Mutating a minibinder against a bacterial DUF4157 domain-containing protein

Target sequence: MTLRNAGKYLWALPNTLLGLCFVPPALLSGGKVEQVQGVLEVHGPAINRLLKGVPLVGGASAMTIGHVVIGRDAETLKRCREHEQVHVRQYEKWGPLFIPAYFLSSAAQWAKGGDAYSDNRFEREATRKSQT

Starting binder, 74 residues: MSEKEERKEQLKIVLEFLELEEKNADEAFADFVEEYKNSKEKDPEGFKAMSAFYAFPSYSIKKLKKIVKKLLKQ

Predicted complex (target, then binder):
């Protein structure tokens, strides 16, 4: 493991703790978890309700927070897995700054007349690298 | 599988994830400490800041592991 890769792992930890806050409501609402390639995938009725309320086009199907991925259901998590794994690497690169950077990218694209989600630099990268 | 057994399986998955996160975080910090010891130009304030940045998430993970382990004993 190179030192640069080790440091990136540390950068994602605070966001991973934030992502872990979704586990109790998922499990208490009858949801489940699965660990896939070092990422904790989480779904459940409470998570589905939260994701439908996200103010994006049609809500969100899945969302990455550090090394945790939340999704509407198990099938959606499987379908989005490659895409969300790119976001996991982005969290490792940007650390605590990823969420602010993400919103700034969305705001910049919206201000230029673009789409805050599909033109977001991080979403474009994830789509390109996952071909989903 | 009973409801209790399903709950235990879910908690075991969470524990395994926490153990992986802890292991990788500890290894990453150990590598950072080794780099600091070998550096020609010491930056003690930078080292102090990174140590603090590691300490909170590391403590939180260890505490979460203890909670999950207690739940598995029920």
């Amino acid at each position: 493991m190179t030192l640069r890769n080790a440091g990136k792992y540390l950068w994602a930890l605070p966001n991973t703790l934030l992502g872990l806050c979704f586990v109790p409501p998922a499990l208490l609402s009858g949801g489940k978890v699965e660990q896939v390639q070092g990422v904790l995938e989480v779904h459940g009725p409470a998570i589905n309700r939260l994701l439908k309320g996200v103010p994006l086009v049609g809500g969100a199907s899945a969302m990455t927070i550090g090394h945790v991925v939340i999704g509407r259901d198990a099938e959606t998590l499987k379908r989005c897995r490659e895409h969300e794994q790119v976001h996991v690497r982005q969290y490792e690169k940007w650390g605590p700054l990823f969420i602010p950077a993400y919103f700034l990218s969305s705001a910049a694209q919206w201000a230029k007349g673009g789409d805050a989600y599909s033109d977001n630099r991080f979403e474009r990268e994830a789509t390109r690298k996952s071909q989903t | 599988m009973s409801e209790k057994e399903e709950r235990k399986e879910q908690l075991k998955i969470v524990l395994e994830f926490l153990e992986l996160e802890e292991k990788n975080a500890d290894e990453a910090f150990a590598d950072f400490v080794e780099e600091y010891k070998n550096s020609k130009e010491k930056d003690p304030e930078g080292f102090k800041a990174m140590s603090a940045f590691y300490a909170f998430p590391s403590y939180s993970i260890k505490k979460l592991k203890k909670i999950v382990k207690k739940l598995l004993k029920q």

The site spans a largely hydrophobic helical stretch of the target, from Leu3 to Leu27, and neighbouring strands and loops that include Val33 and His67. The binder faces it with helices 1 and 2. All structures and binding effects here come from prediction, not measurement. Each mutant is compared with the parent, the best design so far, which stays unless replaced.

True or false: Pro57→Met strengthens binding. Pro57, in binder helix 2, rests on target Leu13.

Result: False; predicted binding is essentially unchanged. Methionine also reaches target Pro14 and Leu17, but contacts lost elsewhere may cancel the gain.

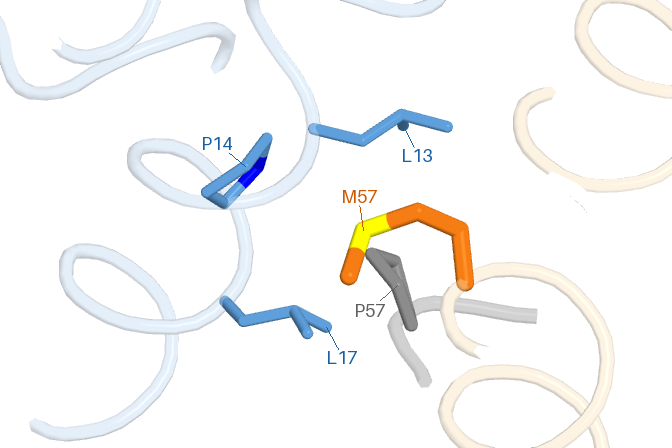
Pro57→Met beside target Leu13, Pro14 and Leu17, with the old side chain gray, the new one orange and the target blue. Throughout, dashed lines are the polar contacts of just the one model drawn; the discussion ignores those that don't recur across predictions.

Would you expect Val14→Pro + Pro57→Thr to destabilise the complex? Binder Val14, in helix 1, grazes target Val23 and Val33, while Pro57 meets target Leu13.

Result: Yes, it is likely destabilised greatly, with no reliable binding pose. A mid-helix proline breaks backbone hydrogen bonding and is the natural suspect, though threonine may contribute.

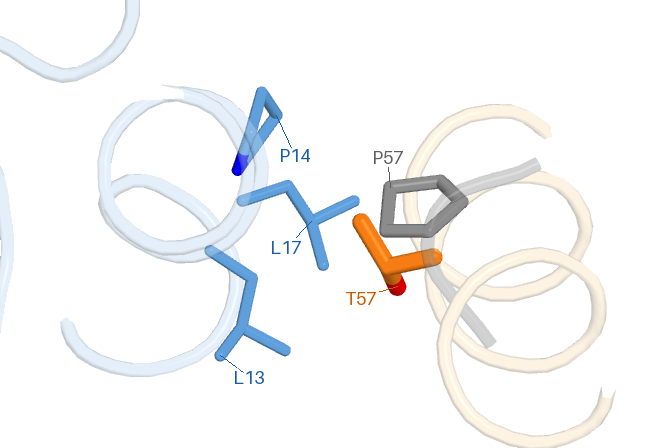
Pro57→Thr near target Leu13, Pro14 and Leu17.

Would Ala28→Ile make the binder better? Ala28, in helix 1, sits against target Ala6 and Leu10.

Result: Probably not; it looks worse. Isoleucine adds target Tyr9, but binder Phe17 loses target Val68 and binder Glu21 packs less well. The branched side chain may nudge the helix out of place.

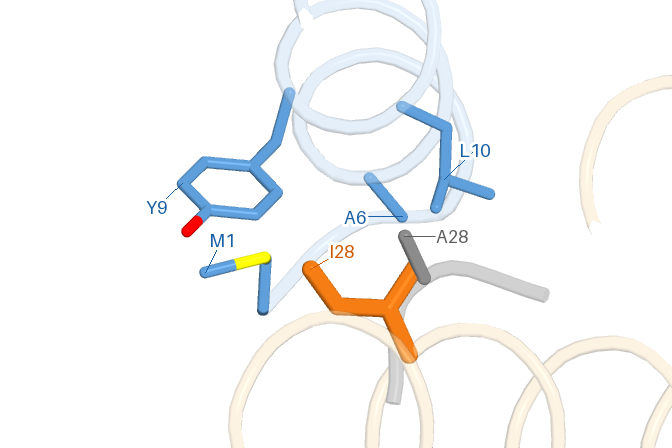
Ala28→Ile with target Met1, Ala6, Tyr9 and Leu10.

What is the expected outcome of Gln10→Ala + Ala25→Leu? In helix 1, Gln10 touches target Leu27 and Lys32 and hydrogen-bonds to the Val33 backbone. Binder Ala25 touches target Leu13.

Result: Probably greatly diminished binding, and the model cannot place the binder with confidence. Alanine's side chain cannot hydrogen-bond, and leucine may crowd the interface.

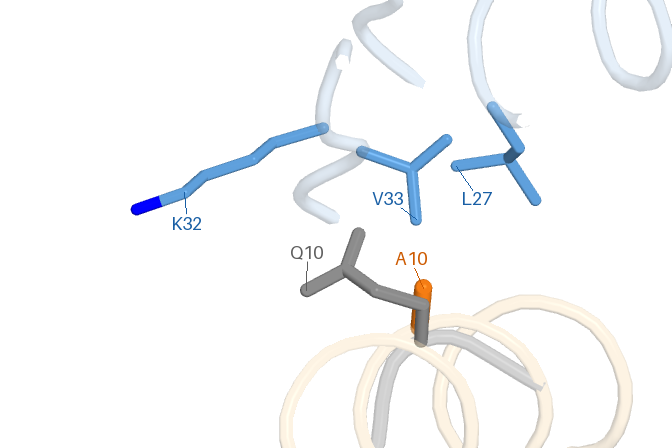
Gln10→Ala near target Leu27, Lys32 and Val33.

After Gln10→Asn, does predicted binding go down? This shortens the side chain that bonds to the backbone of target Val33.

Result: No, it goes up, and this mutant becomes the parent. Asparagine keeps that bond, adds another to the backbone of target Gly31, and lies against Leu27 and Val33. The shorter amide seems a better match for this exposed backbone.

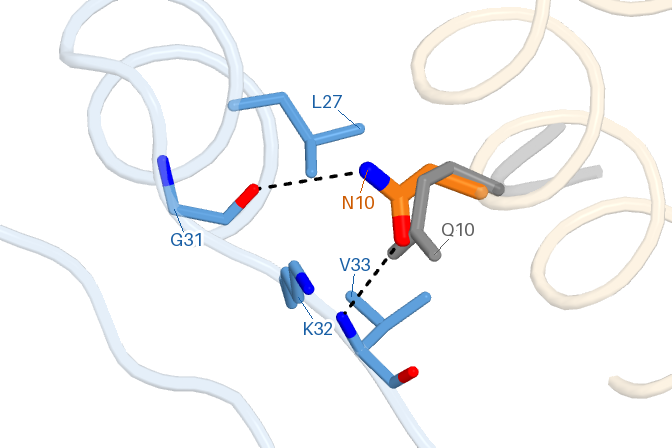
Gln10→Asn with target Leu27, Gly31, Lys32 and Val33.

If we introduce Asn10→Ala, should the binder improve? Asn10 bonds to the backbone of target Gly31 and Val33.

Result: No, expect a decline. Alanine touches only target Leu27, and binder Glu6 loses a salt bridge to target Lys32. The amide's hydrogen bonds probably hold this end of helix 1 in place.

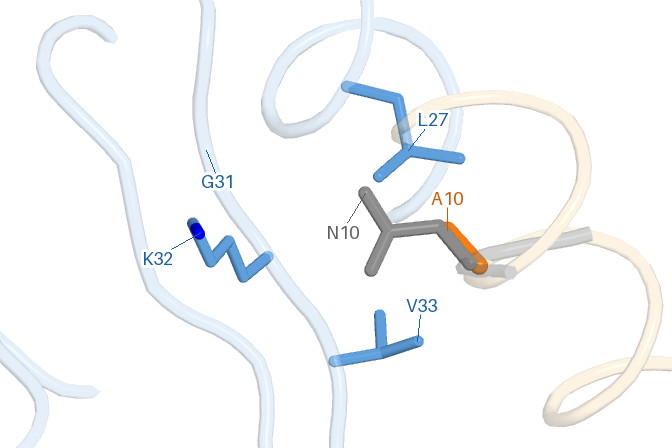
Asn10→Ala beside target Leu27, Gly31, Lys32 and Val33.

True or false: Leu20→Phe + Asn24→Ala strengthens binding. In helix 1, Leu20 only brushes target Tyr9, Gln35 and Gly38, while Asn24 leans on Tyr9.

Result: True, predicted binding improves, and both mutations are carried forward. Phenylalanine settles against target Tyr9, and alanine contacts Ala6 as well as Tyr9. Aromatic packing and a small, helix-friendly neighbour could both help, but their effects cannot be separated.

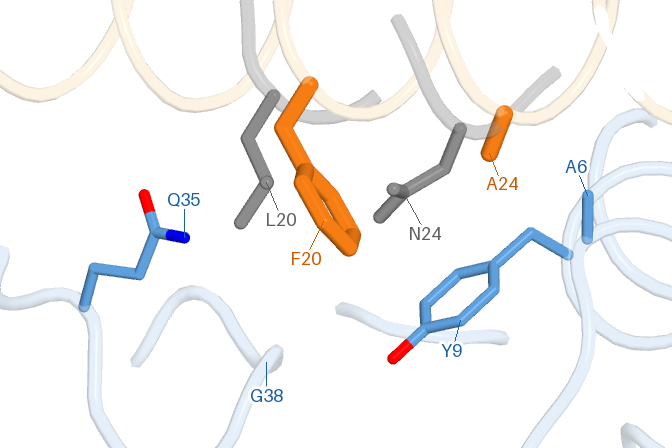
Leu20→Phe + Asn24→Ala among target Ala6, Tyr9, Gln35 and Gly38.

Would you expect Ala24→Pro to destabilise the complex? Binder Ala24 nestles against target Ala6 and Tyr9.

Result: Yes, the complex is likely much less stable. Proline keeps only Tyr9, and binder Phe53 and Ile61 also lose packing. A distorted helix 1 may shift the whole binding face.

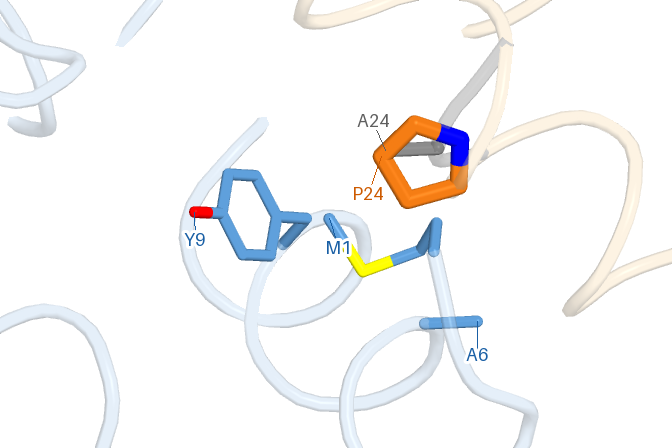
Ala24→Pro near target Met1, Ala6 and Tyr9.

Would Phe29→Pro + Phe53→Leu make the binder better? Phe29, in helix 1, skims target Leu10. Phe53, in helix 2, covers target Leu10, Trp11, Pro14 and Pro96.

Result: Probably not; it looks far worse. Proline meets target Gly7, and leucine retains only Pro14 and Pro96, although binder Tyr54 picks up target Trp11. Helix disruption, loss of the broad ring, or both could be responsible.

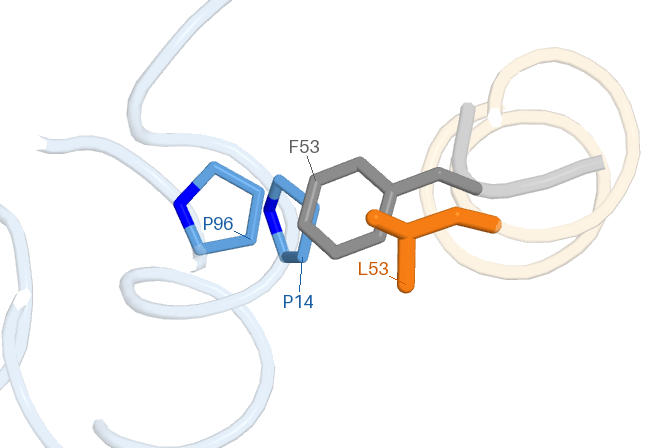
Phe53→Leu with target Pro14 and Pro96, the old binder overlaid on the new pose.

What is the expected outcome of Ile61→Trp? Ile61, in helix 2, lies against target Leu13 and Leu17.

Result: Probably sharply diminished binding. Tryptophan gives up Leu13 and touches target Thr16, Leu17 and Leu20, while binder Phe20 leaves target Tyr9. The large ring seems to force a poorer fit.

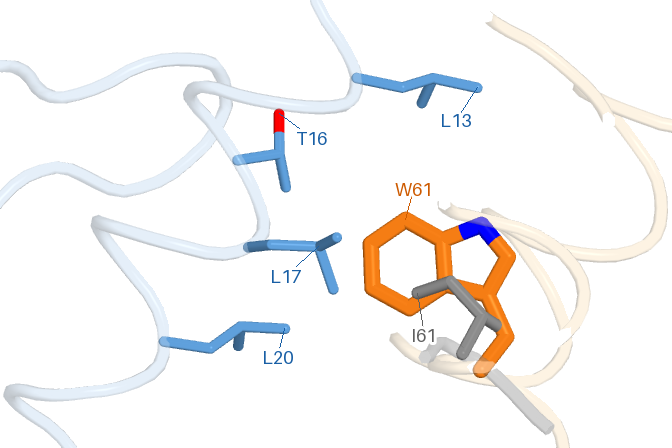
Ile61→Trp among target Leu13, Thr16, Leu17 and Leu20.

After Val14→Ile, does predicted binding go down? In this parent, Val14 rests on target Val33.

Result: No, it stays about level, so valine remains. Isoleucine also reaches target Val23, but either branched hydrophobic residue appears adequate.

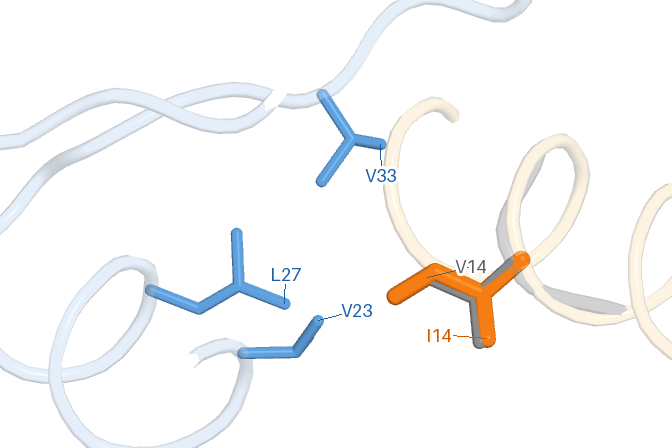
Val14→Ile beside target Val23, Leu27 and Val33.

If we introduce Phe17→Ile + Leu18→Phe, should the binder improve? In helix 1, Phe17 sits among target Thr16, Leu20, Gln35, Val39, Leu40, His67 and Val68. Binder Leu18 just reaches target Leu20.

Result: No, expect a steep decline, with no dependable pose. Isoleucine probably cannot fill the ring's pocket, though the added bulk at 18 may share the blame.

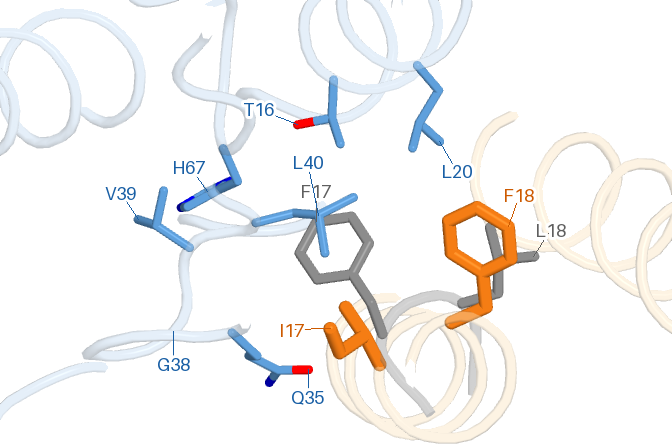
Phe17→Ile + Leu18→Phe overlaid on the earlier pose, near target Thr16, Leu20, Val39, Leu40 and His67.

True or false: Glu21→Gln + Ala28→Ser strengthens binding. In helix 1, Glu21 touches target Tyr9 and Leu13, and Ala28 touches target Ala6 and Leu10.

Result: False; predicted binding is essentially unchanged, and neither mutation is kept. Glutamine retains only Leu13, while serine keeps alanine's contacts, suggesting that small size is what suits position 28.

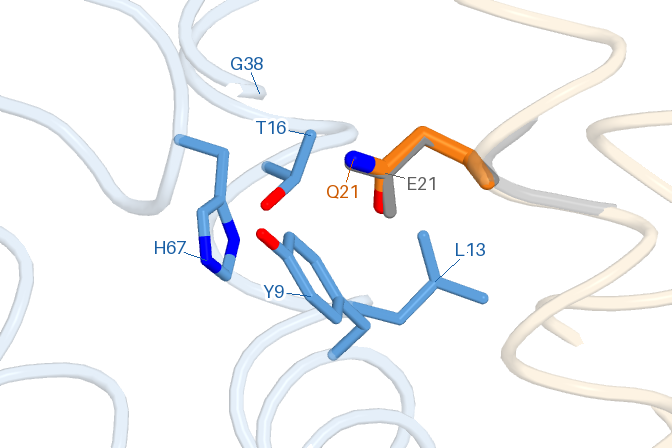
Glu21→Gln near target Tyr9, Leu13, Thr16 and His67.

Would you expect Leu11→Met + Pro57→Arg to destabilise the complex? Binder Leu11, in helix 1, makes glancing contact with target Leu27, and Pro57 sits on target Leu13.

Result: Yes, probably severely; no convincing pose emerges. Methionine was tolerated at 57, so arginine's charge on this greasy surface is a plausible cause, but neither mutation is tested alone.

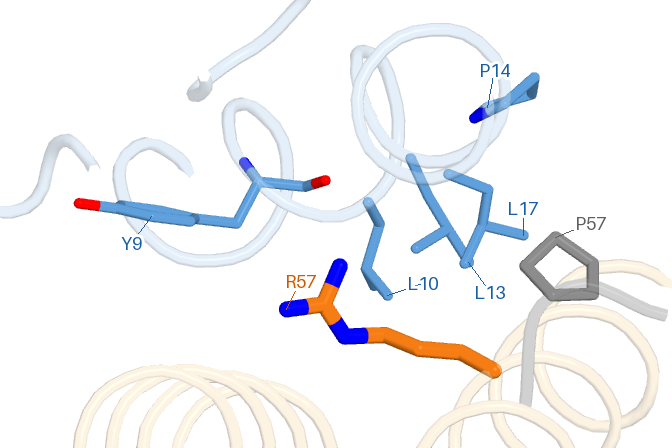
Pro57→Arg near target Leu10, Leu13, Pro14 and Leu17.

Would Glu6→Arg make the binder better? Glu6, early in helix 1, only lightly touches target Lys32 in this parent.

Result: Probably not; it looks worse. Arginine makes no lasting target contact, and binder Phe53 loses target Leu10. Reversing the charge likely turns attraction to the lysine into repulsion.

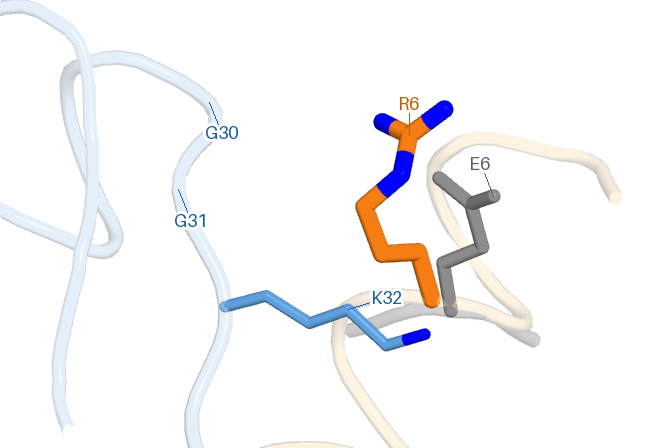
Glu6→Arg beside target Gly30, Gly31 and Lys32.

What is the expected outcome of Phe53→Gly + Ile61→Ser? Binder Phe53 covers the patch around target Trp11 and Pro14, and Ile61 meets target Leu13 and Leu17.

Result: Probably much weaker binding. Glycine holds no steady contact, and serine scarcely reaches Leu17. Together they strip away much of helix 2's hydrophobic face, the likely cause.

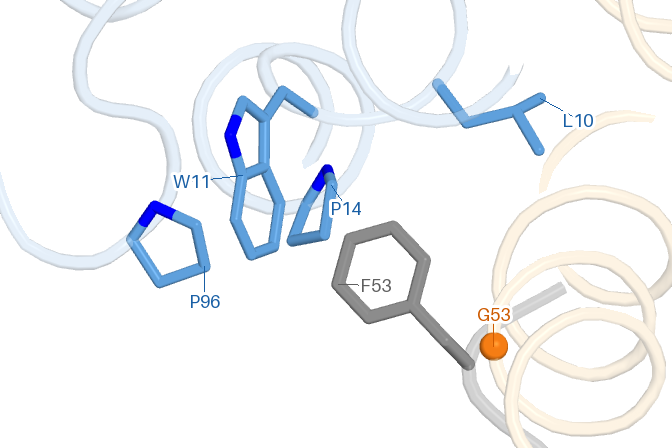
Phe53→Gly with target Leu10, Trp11, Pro14 and Pro96.

After Glu21→Asn, does predicted binding go down? Binder Glu21 lies against target Tyr9 and Leu13.

Result: No, it goes up, making this the new parent. Asparagine touches only Leu13, as glutamine did, so contacts do not explain the gain. A side chain both shorter and uncharged may sit more comfortably here.

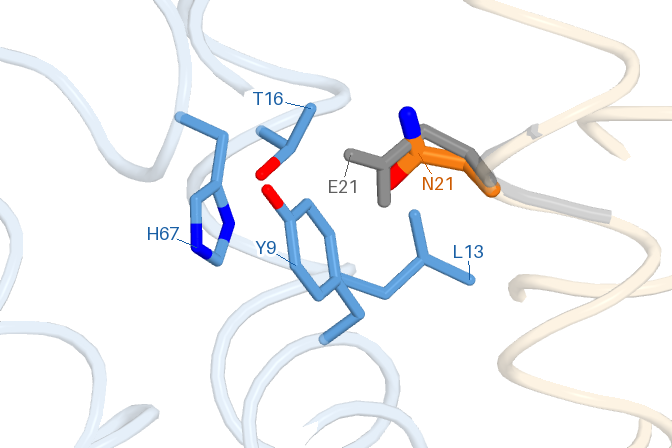
Glu21→Asn near target Tyr9, Leu13, Thr16 and His67.

If we introduce Leu18→Arg, should the binder improve? Leu18 has only marginal contact with target Leu20.

Result: No, expect a large decline. Arginine finds no stable target partner, and binder Asn10 loses its bond to target Gly31. These changes seem small for such a drop; leucine may support the binder's own fold, or charge may be unwelcome here.

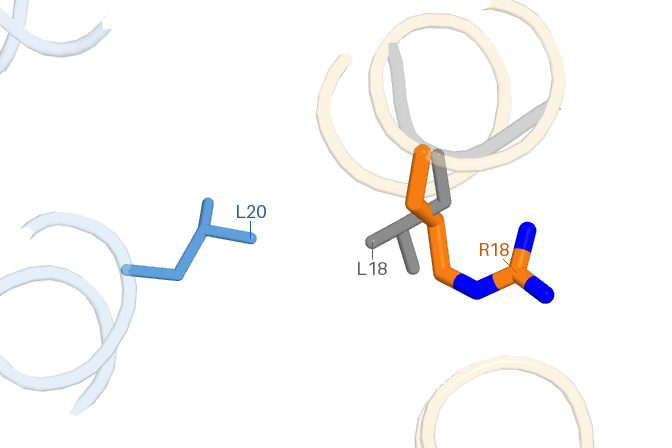
Leu18→Arg beside target Leu20.

The best design carries Gln10→Asn + Leu20→Phe + Glu21→Asn + Asn24→Ala. It is predicted to bind far better than the starting binder, with a confidently modelled interface.

Final sequence: MSEKEERKENLKIVLEFLEFNEKAADEAFADFVEEYKNSKEKDPEGFKAMSAFYAFPSYSIKKLKKIVKKLLKQ

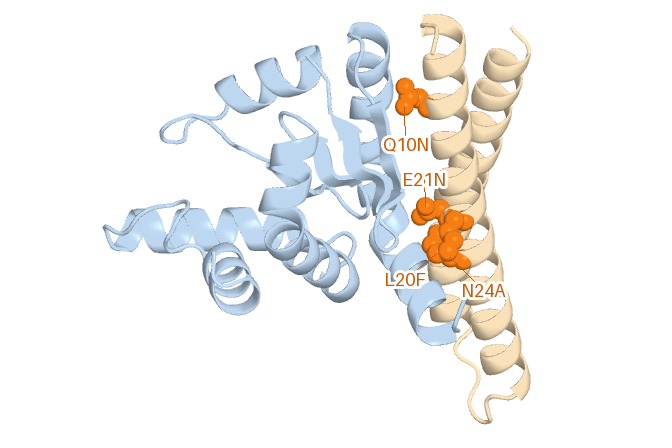
The final complex, with the target pale blue, the binder pale orange and the mutated side chains as orange spheres.

What does this target want? Along helix 1, the predictions favor asparagine at 10 to bond with the backbone of target Gly31 and Val33, and an acidic residue at 6 facing target Lys32. They favor a short, neutral amide at 21, phenylalanine at 20 paired with alanine at 24 against target Tyr9, and a small residue at 28. Binder Phe17 appears to anchor the pocket around target Val39 and Leu40, though it was never changed alone.

On helix 2, they favor a hydrophobic face: phenylalanine at 53 over target Trp11 and Pro14, proline or methionine at 57, and isoleucine at 61 against target Leu13 and Leu17.

The predictions argue against new prolines in helix 1, extra bulk at 28 or 61, arginine at 6, 18 and possibly 57, and shrinking the hydrophobic anchors. Touching more of the target is not enough; the side chain should fit without displacing its neighbours.